# A helical minibinder against Alba

The starting design is an 80-residue minibinder that lays two helices against a helical surface of Alba, a DNA/RNA-binding protein from Pyrobaculum calidifontis. All structures here are modelled, and binding effects are predicted from them rather than measured.

Target: MATEQTILVGKKPTTNYVIATVMAFNAGIKRVVLKARGAAISKAVSTAVMVRDRFLPGKVQIRDVKLLSDKVQGQGGRERTVAAVEIVLEMA

Starting binder: NSAEEIQAEIDEVIDKLHVLLEKVEKLEDIKAEVARELGPHTPEGKKKIGPLEKIMRALIAIMLPLFARLEELKKEEAAQ

A model of the two together, with the target as the first chain:
């Protein structure tokens, strides 16, 4: 059984990521890393807070929040820098 | 037919979870708006936020056994 799972937070509703995260912990995963860029960062934060505070209170901690700069292909093929986050949720 | 029945029930439980969680998200939005308008710690703000919190907790309580059922179904699926 894997002890860590990465969830890439994208365009789906926040509800998808909350459900996936709770399911991962219920299946015995000990550490979930939420990764998000740009507009998706808000969803990743909402997912982490909702899982910690509402669904798994006292069981899951937000262990680390990494703020990053990612490079993406922009208009006309030009490289652009976007904000990114990695949020580490861990069973206590 | 157990494999198709298991998958259908998994889909149904996931759909129920989405519906309930969407309601929780809408209530969180309303709570945030009340907090901005009235202040989260004022008597006026607390009076409106309290019932919203009570409803959200009730919805989450309904969701917890659904997550447990989903885990059970996923184990059955893996055994196929």
């Amino acid at each position: 059984m894997a002890t860590e799972q990465t969830i890439l937070v994208g365009k789906k509703p926040t509800t998808n990521y909350v459900i996936a995260t709770v399911m991962a912990f219920n299946a015995g995963i000990k550490r979930v890393v939420l990764k998000a860029r740009g507009a998706a960062i808000s969803k990743a934060v909402s997912t982490a807070v909702m899982v910690r505070d509402r669904f798994l209170p006292g069981k899951v901690q937000i262990r680390d929040v990494k703020l990053l700069s990612d490079k993406v292909q922009g208009q006309g093929g030009r490289e652009r820098t976007v904000a990114a986050v990695e949020i580490v949720l861990e069973m206590a | 037919n157990s494999a198709e029945e298991i998958q259908a029930e998994i889909d149904e439980v996931i759909d129920k979870l989405h519906v309930l969680l969407e309601k929780v998200e809408k209530l969180e939005d309303i709570k945030a708006e009340v907090a901005r308008e009235l202040g989260p710690h004022t008597p006026e703000g607390k009076k409106k936020i309290g019932p919203l919190e009570k409803i959200m907790r009730a919805l989450i309580a309904i969701m917890l056994p659904l997550f447990a059922r989903l885990e059970e179904l996923k184990k059955e699926e893996a055994a196929q």

On binder helix 1, Leu17, His18 and Leu21 cover the area around target Thr15 and Ile19. On helix 2, Ile60, Met63, Phe67 and Leu70 line a hydrophobic patch that includes target Met23 and Phe55. Binder Glu28 and Glu53 form salt bridges with target Arg54.

Each candidate is made from, and compared with, the working design, meaning the best so far. Substitutions are always in the binder.

## The face of helix 2

Candidate 1. Binder Lys31 lies near the like charge of target Arg54, Phe67 covers target Ile19, Val22, Met23 and Phe55, and Leu70 meets target Met23. With lysine 31 to tryptophan, phenylalanine 67 to leucine and leucine 70 to phenylalanine, would you expect a stronger or weaker binder?

Result: Much weaker, by prediction. No reliable bound arrangement emerges, so contacts cannot apportion the blame.

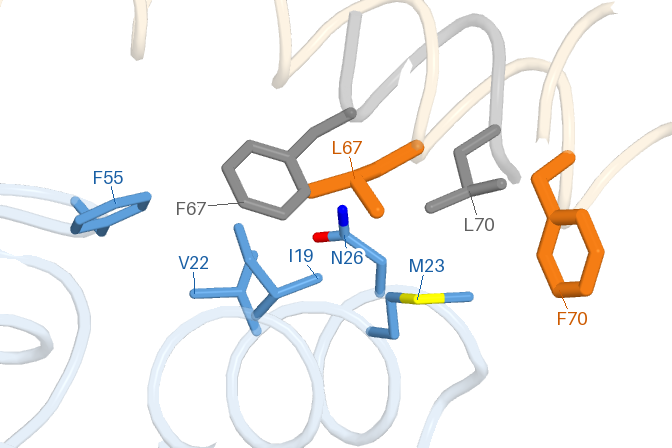
Phenylalanine 67 to leucine and leucine 70 to phenylalanine (old side chains gray, new orange), with target Ile19, Val22, Met23, Asn26 and Phe55 (blue). In every panel, a dashed line is a polar contact in that particular model; a bond that most other predictions lack is treated as absent in the text.

Candidate 2. Binder Glu71 rests against target Asn26. What is the likely effect of glutamate 71 to phenylalanine?

Result: No real change is predicted, and Glu71 stays. The ring adds target Ala27, while binder Lys74 leaves target Met23, perhaps an even trade.

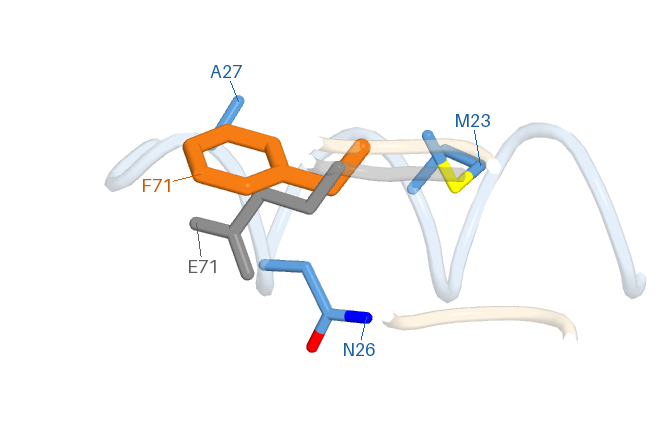
Glutamate 71 to phenylalanine, with target Met23, Asn26 and Ala27.

Candidate 3. Binder Ile49 has no lasting contact with Alba. Would isoleucine 49 to methionine bind better or worse?

Result: Slightly worse, as modelled. Methionine makes no lasting contact either. Binder Phe67 loses target Met23 while helix 1 gains contacts, leaving no clear explanation.

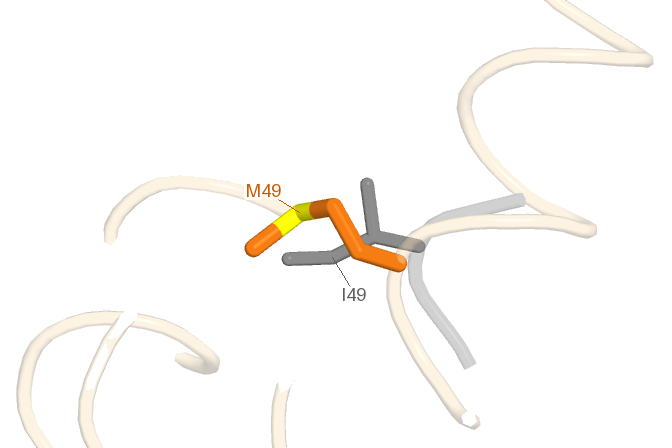
Isoleucine 49 to methionine, with no target residue near enough to show.

Candidate 4. Binder Ile60 nestles against target Arg54 and Phe55. Gain, loss or no change from isoleucine 60 to tryptophan?

Result: A large predicted loss. The binder can no longer be placed with confidence, plausibly because the bulky indole does not fit here.

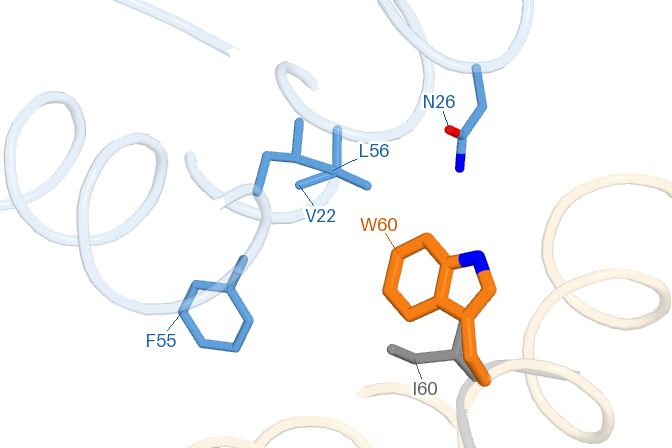
Isoleucine 60 to tryptophan, the old binder overlaid on the new pose, with target Val22, Asn26, Phe55 and Leu56.

## Around binder His18

Candidate 5. His18, on binder helix 1, hydrogen-bonds to target Thr15 and lies against target Thr15, Asn16 and Ile19. How does histidine 18 to asparagine stack up against the working design?

Result: Behind it in predicted binding. Asparagine keeps the hydrogen bond but gives up the packing, suggesting that the ring contributes surface as well as polarity.

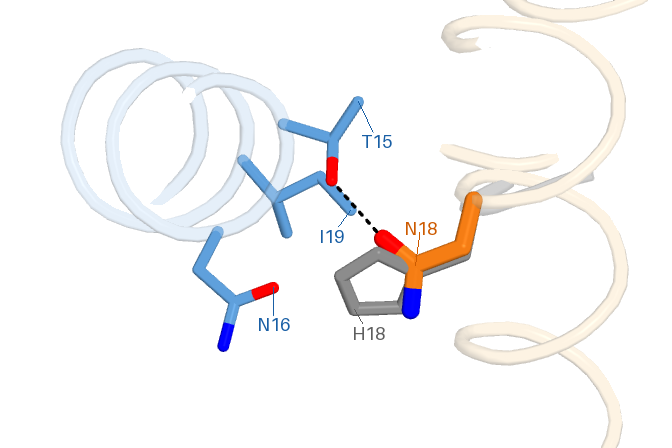
Histidine 18 to asparagine, with target Thr15, Asn16 and Ile19.

Candidate 6. The working design still has His18 bonded to target Thr15. Does histidine 18 to tyrosine favour binding or disfavour it?

Result: It strongly disfavours computed binding. Tyrosine touches target Thr15 and Ile19, but its hydrogen bond goes to target Asn16, and binder Leu17 and Met56 lose their contacts. The longer side chain may shift how the binder sits.

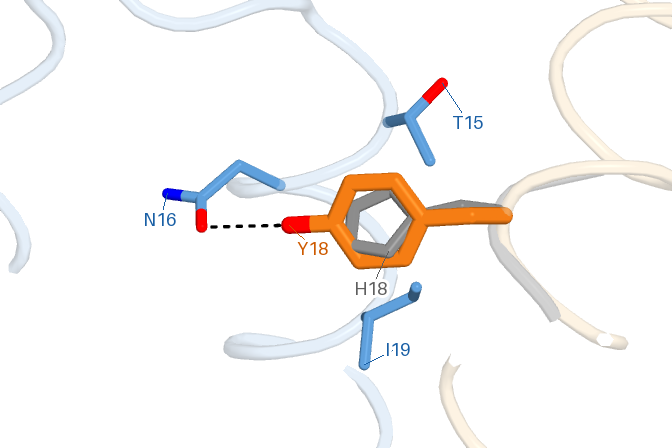
Histidine 18 to tyrosine, with target Thr15, Asn16 and Ile19.

Candidate 7. Binder His18, Glu53 and Glu71 meet target Thr15, Arg54 and Asn26, respectively. Would histidine 18 to asparagine, glutamate 53 to aspartate and glutamate 71 to phenylalanine make a stronger or weaker binder?

Result: Far weaker, the prediction says. Asp53 keeps the salt bridge and Phe71 adds target Ala27, but neither Asn18 nor binder Leu17 covers target Ile19. That exposure may contribute, though no single substitution is isolated.

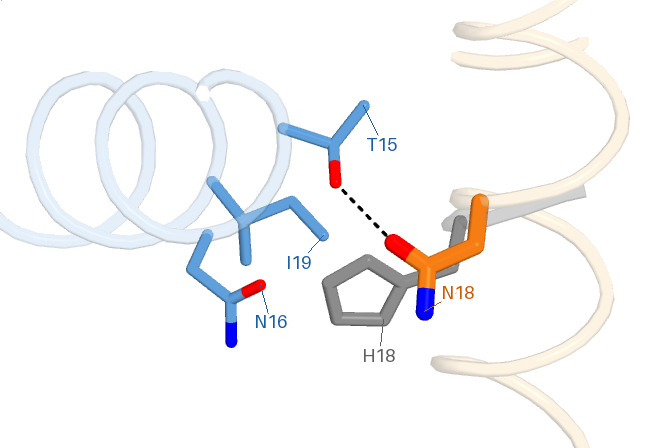
Histidine 18 to asparagine in candidate 7, with target Thr15, Asn16 and Ile19.

Candidate 8. Binder Ser2 sits in a loop off the interface, His18 meets target Thr15, and Met56 leans on target Arg54. What is the likely effect of serine 2 to asparagine, histidine 18 to asparagine and methionine 56 to isoleucine?

Result: Little predicted change, so the starting design remains. Asn2 stays clear of Alba, Asn18 keeps only the hydrogen bond, and Ile56 still meets target Arg54. The contacts do not explain why the cost of Asn18 disappears here.

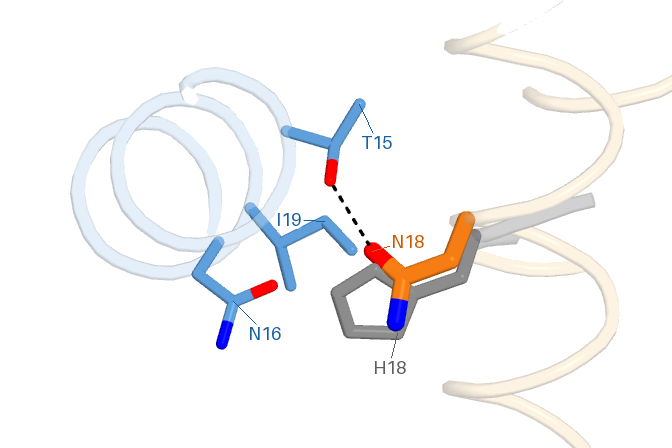
Histidine 18 to asparagine in candidate 8, with target Thr15, Asn16 and Ile19.

## The hydrophobic patch and its rim

Candidate 9. Binder Glu71, late in helix 2, touches only target Asn26. Would glutamate 71 to leucine bind better or worse?

Result: Better, as predicted, and this becomes the working design. Leucine spans target Met23, Asn26 and Ala27. Phenylalanine here did not engage that methionine, so shape probably matters alongside hydrophobicity.

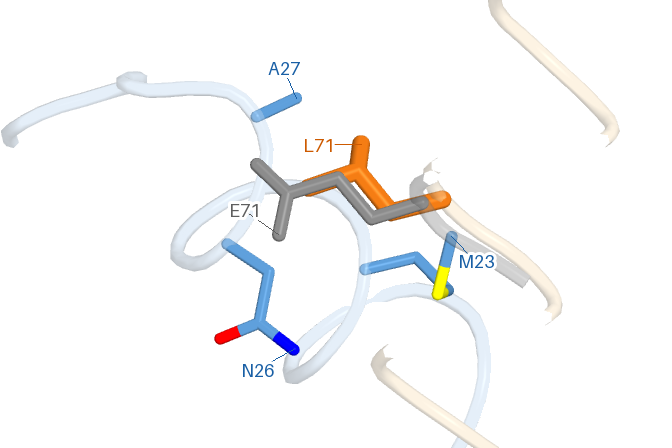
Glutamate 71 to leucine, with target Met23, Asn26 and Ala27.

Candidate 10. Binder Val24, on helix 1, has no persistent contact, Glu53 pairs with target Arg54, and Met63 rests on target Phe55. Gain, loss or no change from valine 24 to alanine, glutamate 53 to aspartate and methionine 63 to alanine?

Result: A computed loss. The salt bridge survives, while Ala24 only grazes target Met50 and Ala63 scarcely reaches target Phe55. Thinner cover over that ring is a plausible cause, though untested alone.

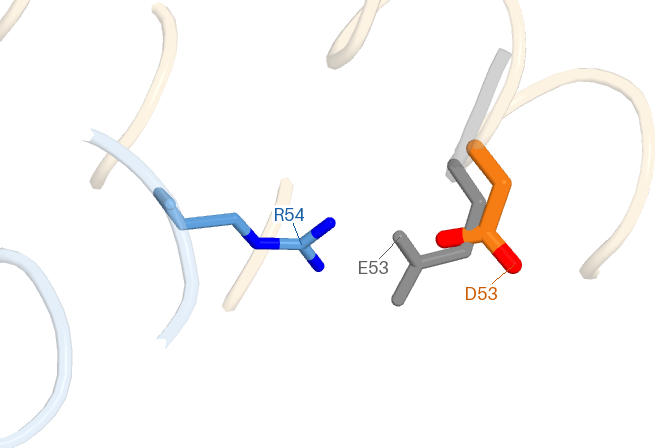
Glutamate 53 to aspartate, with target Arg54.

Candidate 11. With Leu71 in place, binder His18 still covers target Thr15, Asn16 and Ile19. How does histidine 18 to asparagine compare with this working design?

Result: It falls behind in predicted binding. The hydrogen bond persists, the packing goes and other contacts hold, which strengthens the case for the ring.

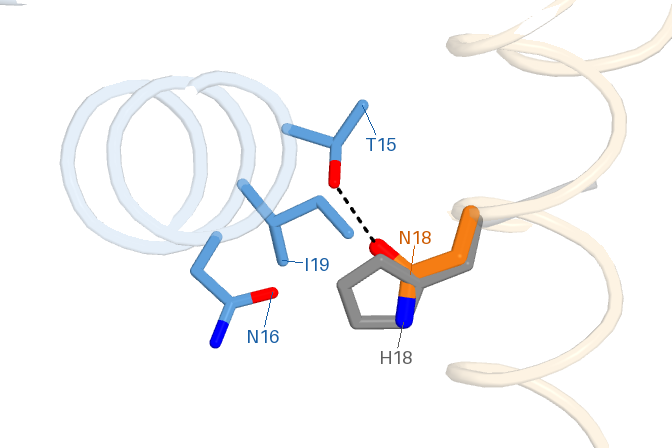
Histidine 18 to asparagine in candidate 11, with target Thr15, Asn16 and Ile19.

Candidate 12. Binder Ile60 meets target Arg54 and Phe55, Phe67 fills the hydrophobic patch, and Lys74 skims target Met23. Do isoleucine 60 to valine, phenylalanine 67 to isoleucine and lysine 74 to methionine favour binding or disfavour it?

Result: They heavily disfavour modelled binding. Val60 keeps its partners and Met74 settles on target Met23, but Ile67 misses target Ile19, and binder His18 leaves target Thr15 and Asn16. Losing the central ring may unsettle the fit across both helices.

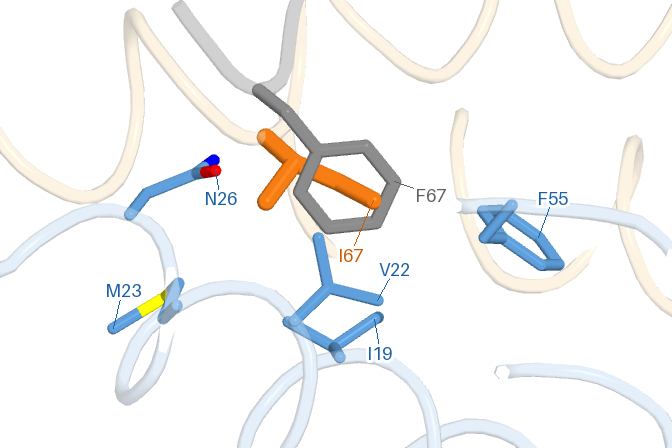
Phenylalanine 67 to isoleucine, with target Ile19, Val22, Met23, Asn26 and Phe55.

## Helix 1 and the adjoining face of helix 2

Candidate 13. Binder Glu25 brushes target Thr14, Thr15 and Met50, while binder Lys31 and Glu53 sit by target Arg54, as a like and an opposite charge. With glutamate 25 to phenylalanine, lysine 31 to isoleucine and glutamate 53 to aspartate, is the binder stronger or weaker?

Result: Slightly stronger by prediction, and all three carry forward. Phe25 lies across target Thr14, Thr15, Val18 and Met50, Ile31 makes no regular contact, and Asp53 keeps the salt bridge. Added packing and reduced repulsion could both help, but their shares are unknown.

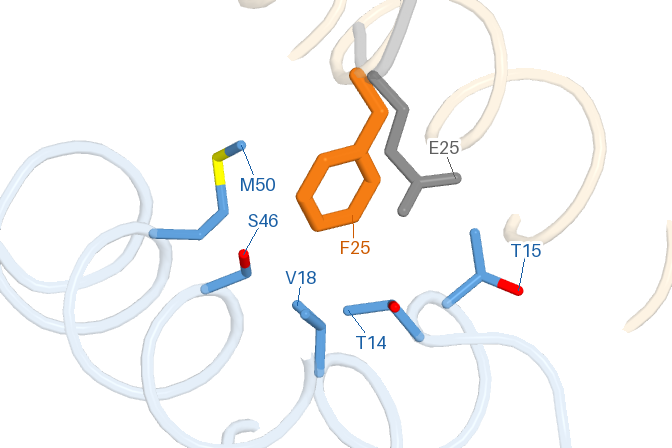
Glutamate 25 to phenylalanine, with target Thr14, Thr15, Val18, Ser46 and Met50.

Candidate 14. Binder Leu17, His18 and Phe67 converge on target Ile19. What is the likely effect of leucine 17 to tyrosine, histidine 18 to leucine and phenylalanine 67 to methionine?

Result: A large loss in expected binding. Tyr17 holds target Ile19, but Leu18 and Met67 do not. Leu18 also cannot supply the hydrogen bond, and Met67 misses target Phe55. These losses probably add up.

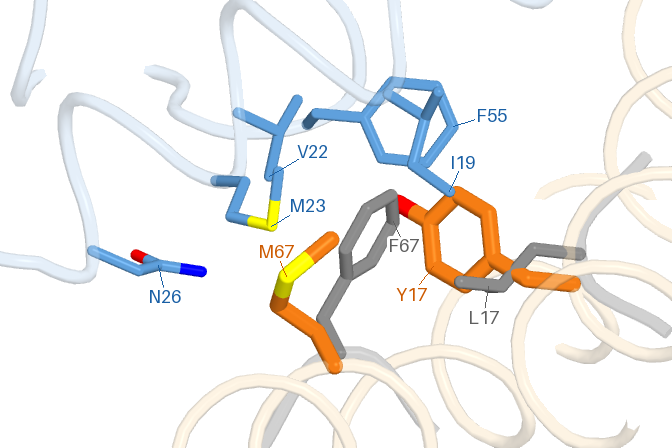
Phenylalanine 67 to methionine and leucine 17 to tyrosine, with target Ile19, Val22, Met23, Asn26 and Phe55.

Candidate 15. Binder Ile60 still sits against target Arg54 and Phe55. Would isoleucine 60 to valine bind better or worse?

Result: Neither; predicted binding is about the same, and Ile60 stays. Valine reaches the same partners, so the site seems to accept modest trimming far more readily than tryptophan's bulk.

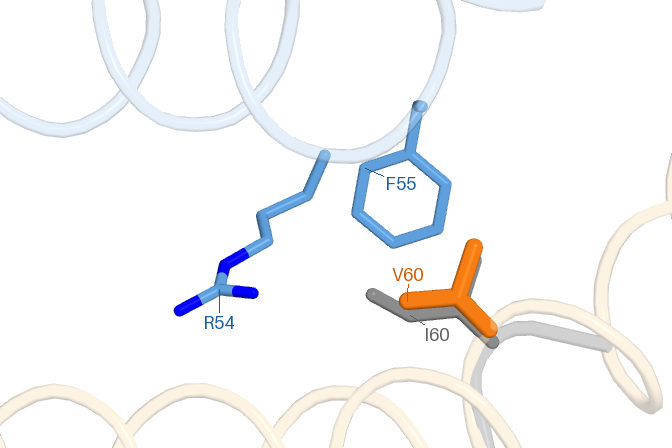
Isoleucine 60 to valine, with target Arg54 and Phe55.

Candidate 16. Lys26, on binder helix 1, has no regular target partner. Gain, loss or no change from lysine 26 to alanine?

Result: Essentially no computed change, and the working design stands. Alanine finds no partner either, as suits a position outside the interface.

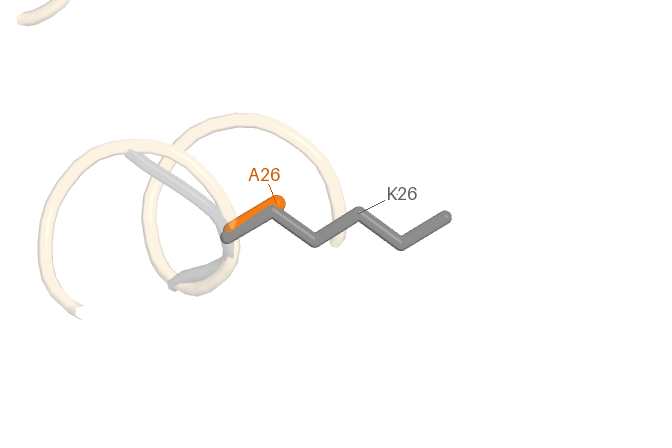
Lysine 26 to alanine, with no target residue near enough to show.

Candidate 17. Binder Val24 now rests on target Met50, and Ile60 on target Arg54 and Phe55. How does valine 24 to alanine with isoleucine 60 to valine stack up?

Result: Slightly ahead in predicted binding, and both are kept. Ala24 only brushes target Met50, Val60 retains its partners, and binder Phe25 gains target Ser46. Since Val60 alone is neutral, the smaller residue at 24 may be giving Phe25 room to settle.

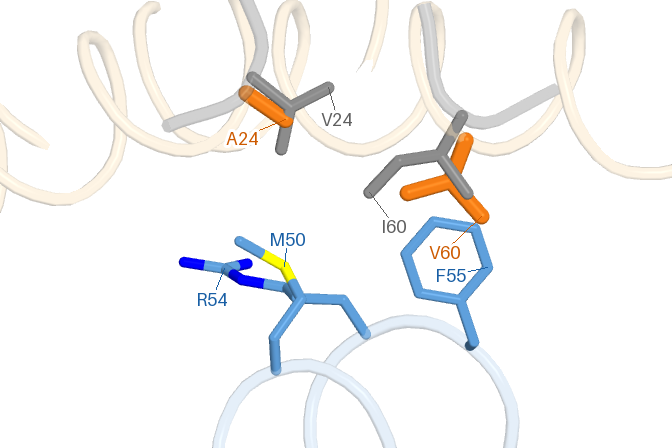
Isoleucine 60 to valine and valine 24 to alanine, with target Met50, Arg54 and Phe55.

Candidate 18. Binder Leu17 and His18 touch target Ile19, and Leu70 touches target Met23. Do leucine 17 to tyrosine, histidine 18 to tryptophan and leucine 70 to aspartate favour binding or disfavour it?

Result: They sharply disfavour predicted binding, and no dependable complex emerges. Crowding near target Ile19 and a charge against target Met23 are both possible causes.

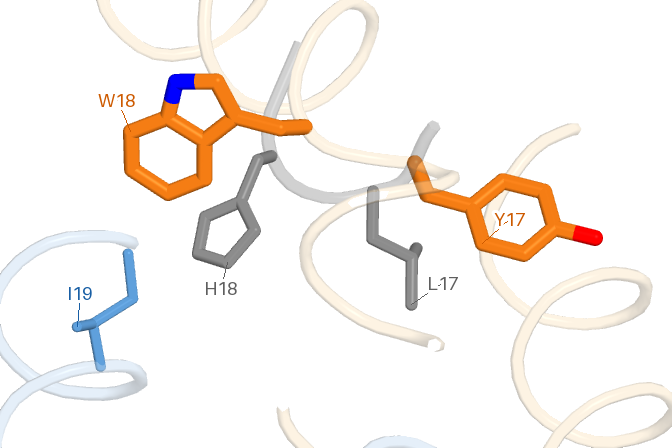
Histidine 18 to tryptophan and leucine 17 to tyrosine, the old binder overlaid on the new pose, with target Ile19.

## The whole interface

Candidate 17 is the best overall, with predicted binding far better than the start and a confidently modelled interface. Its new residues are Ala24, Phe25, Ile31, Asp53, Val60 and Leu71.

Final binder: NSAEEIQAEIDEVIDKLHVLLEKAFKLEDIIAEVARELGPHTPEGKKKIGPLDKIMRALVAIMLPLFARLLELKKEEAAQ

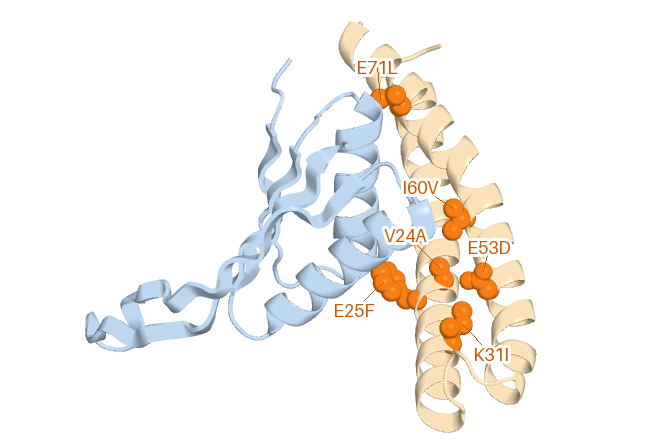
The final complex, with the target pale blue, the binder pale orange and side chains that differ from the start as orange spheres.

The predictions favour a closely fitted hydrophobic face with polar anchors. On binder helix 1, that means leucines at 17 and 21, and histidine at 18 to combine packing with a hydrogen bond to target Thr15. Phenylalanine at 25 beside a small residue at 24 also appears useful.

On helix 2, the favoured designs have valine or isoleucine at 60, methionine at 63, phenylalanine at 67 and leucines at 70 and 71, although 63, 67 and 70 are varied only in combinations. Acidic binder residues at 28 and 53 pair with target Arg54, and an uncharged residue at 31 may ease repulsion there. The predictions argue against oversized rings at binder positions 18 and 60, and against combinations that strip packing from target Ile19 or Phe55.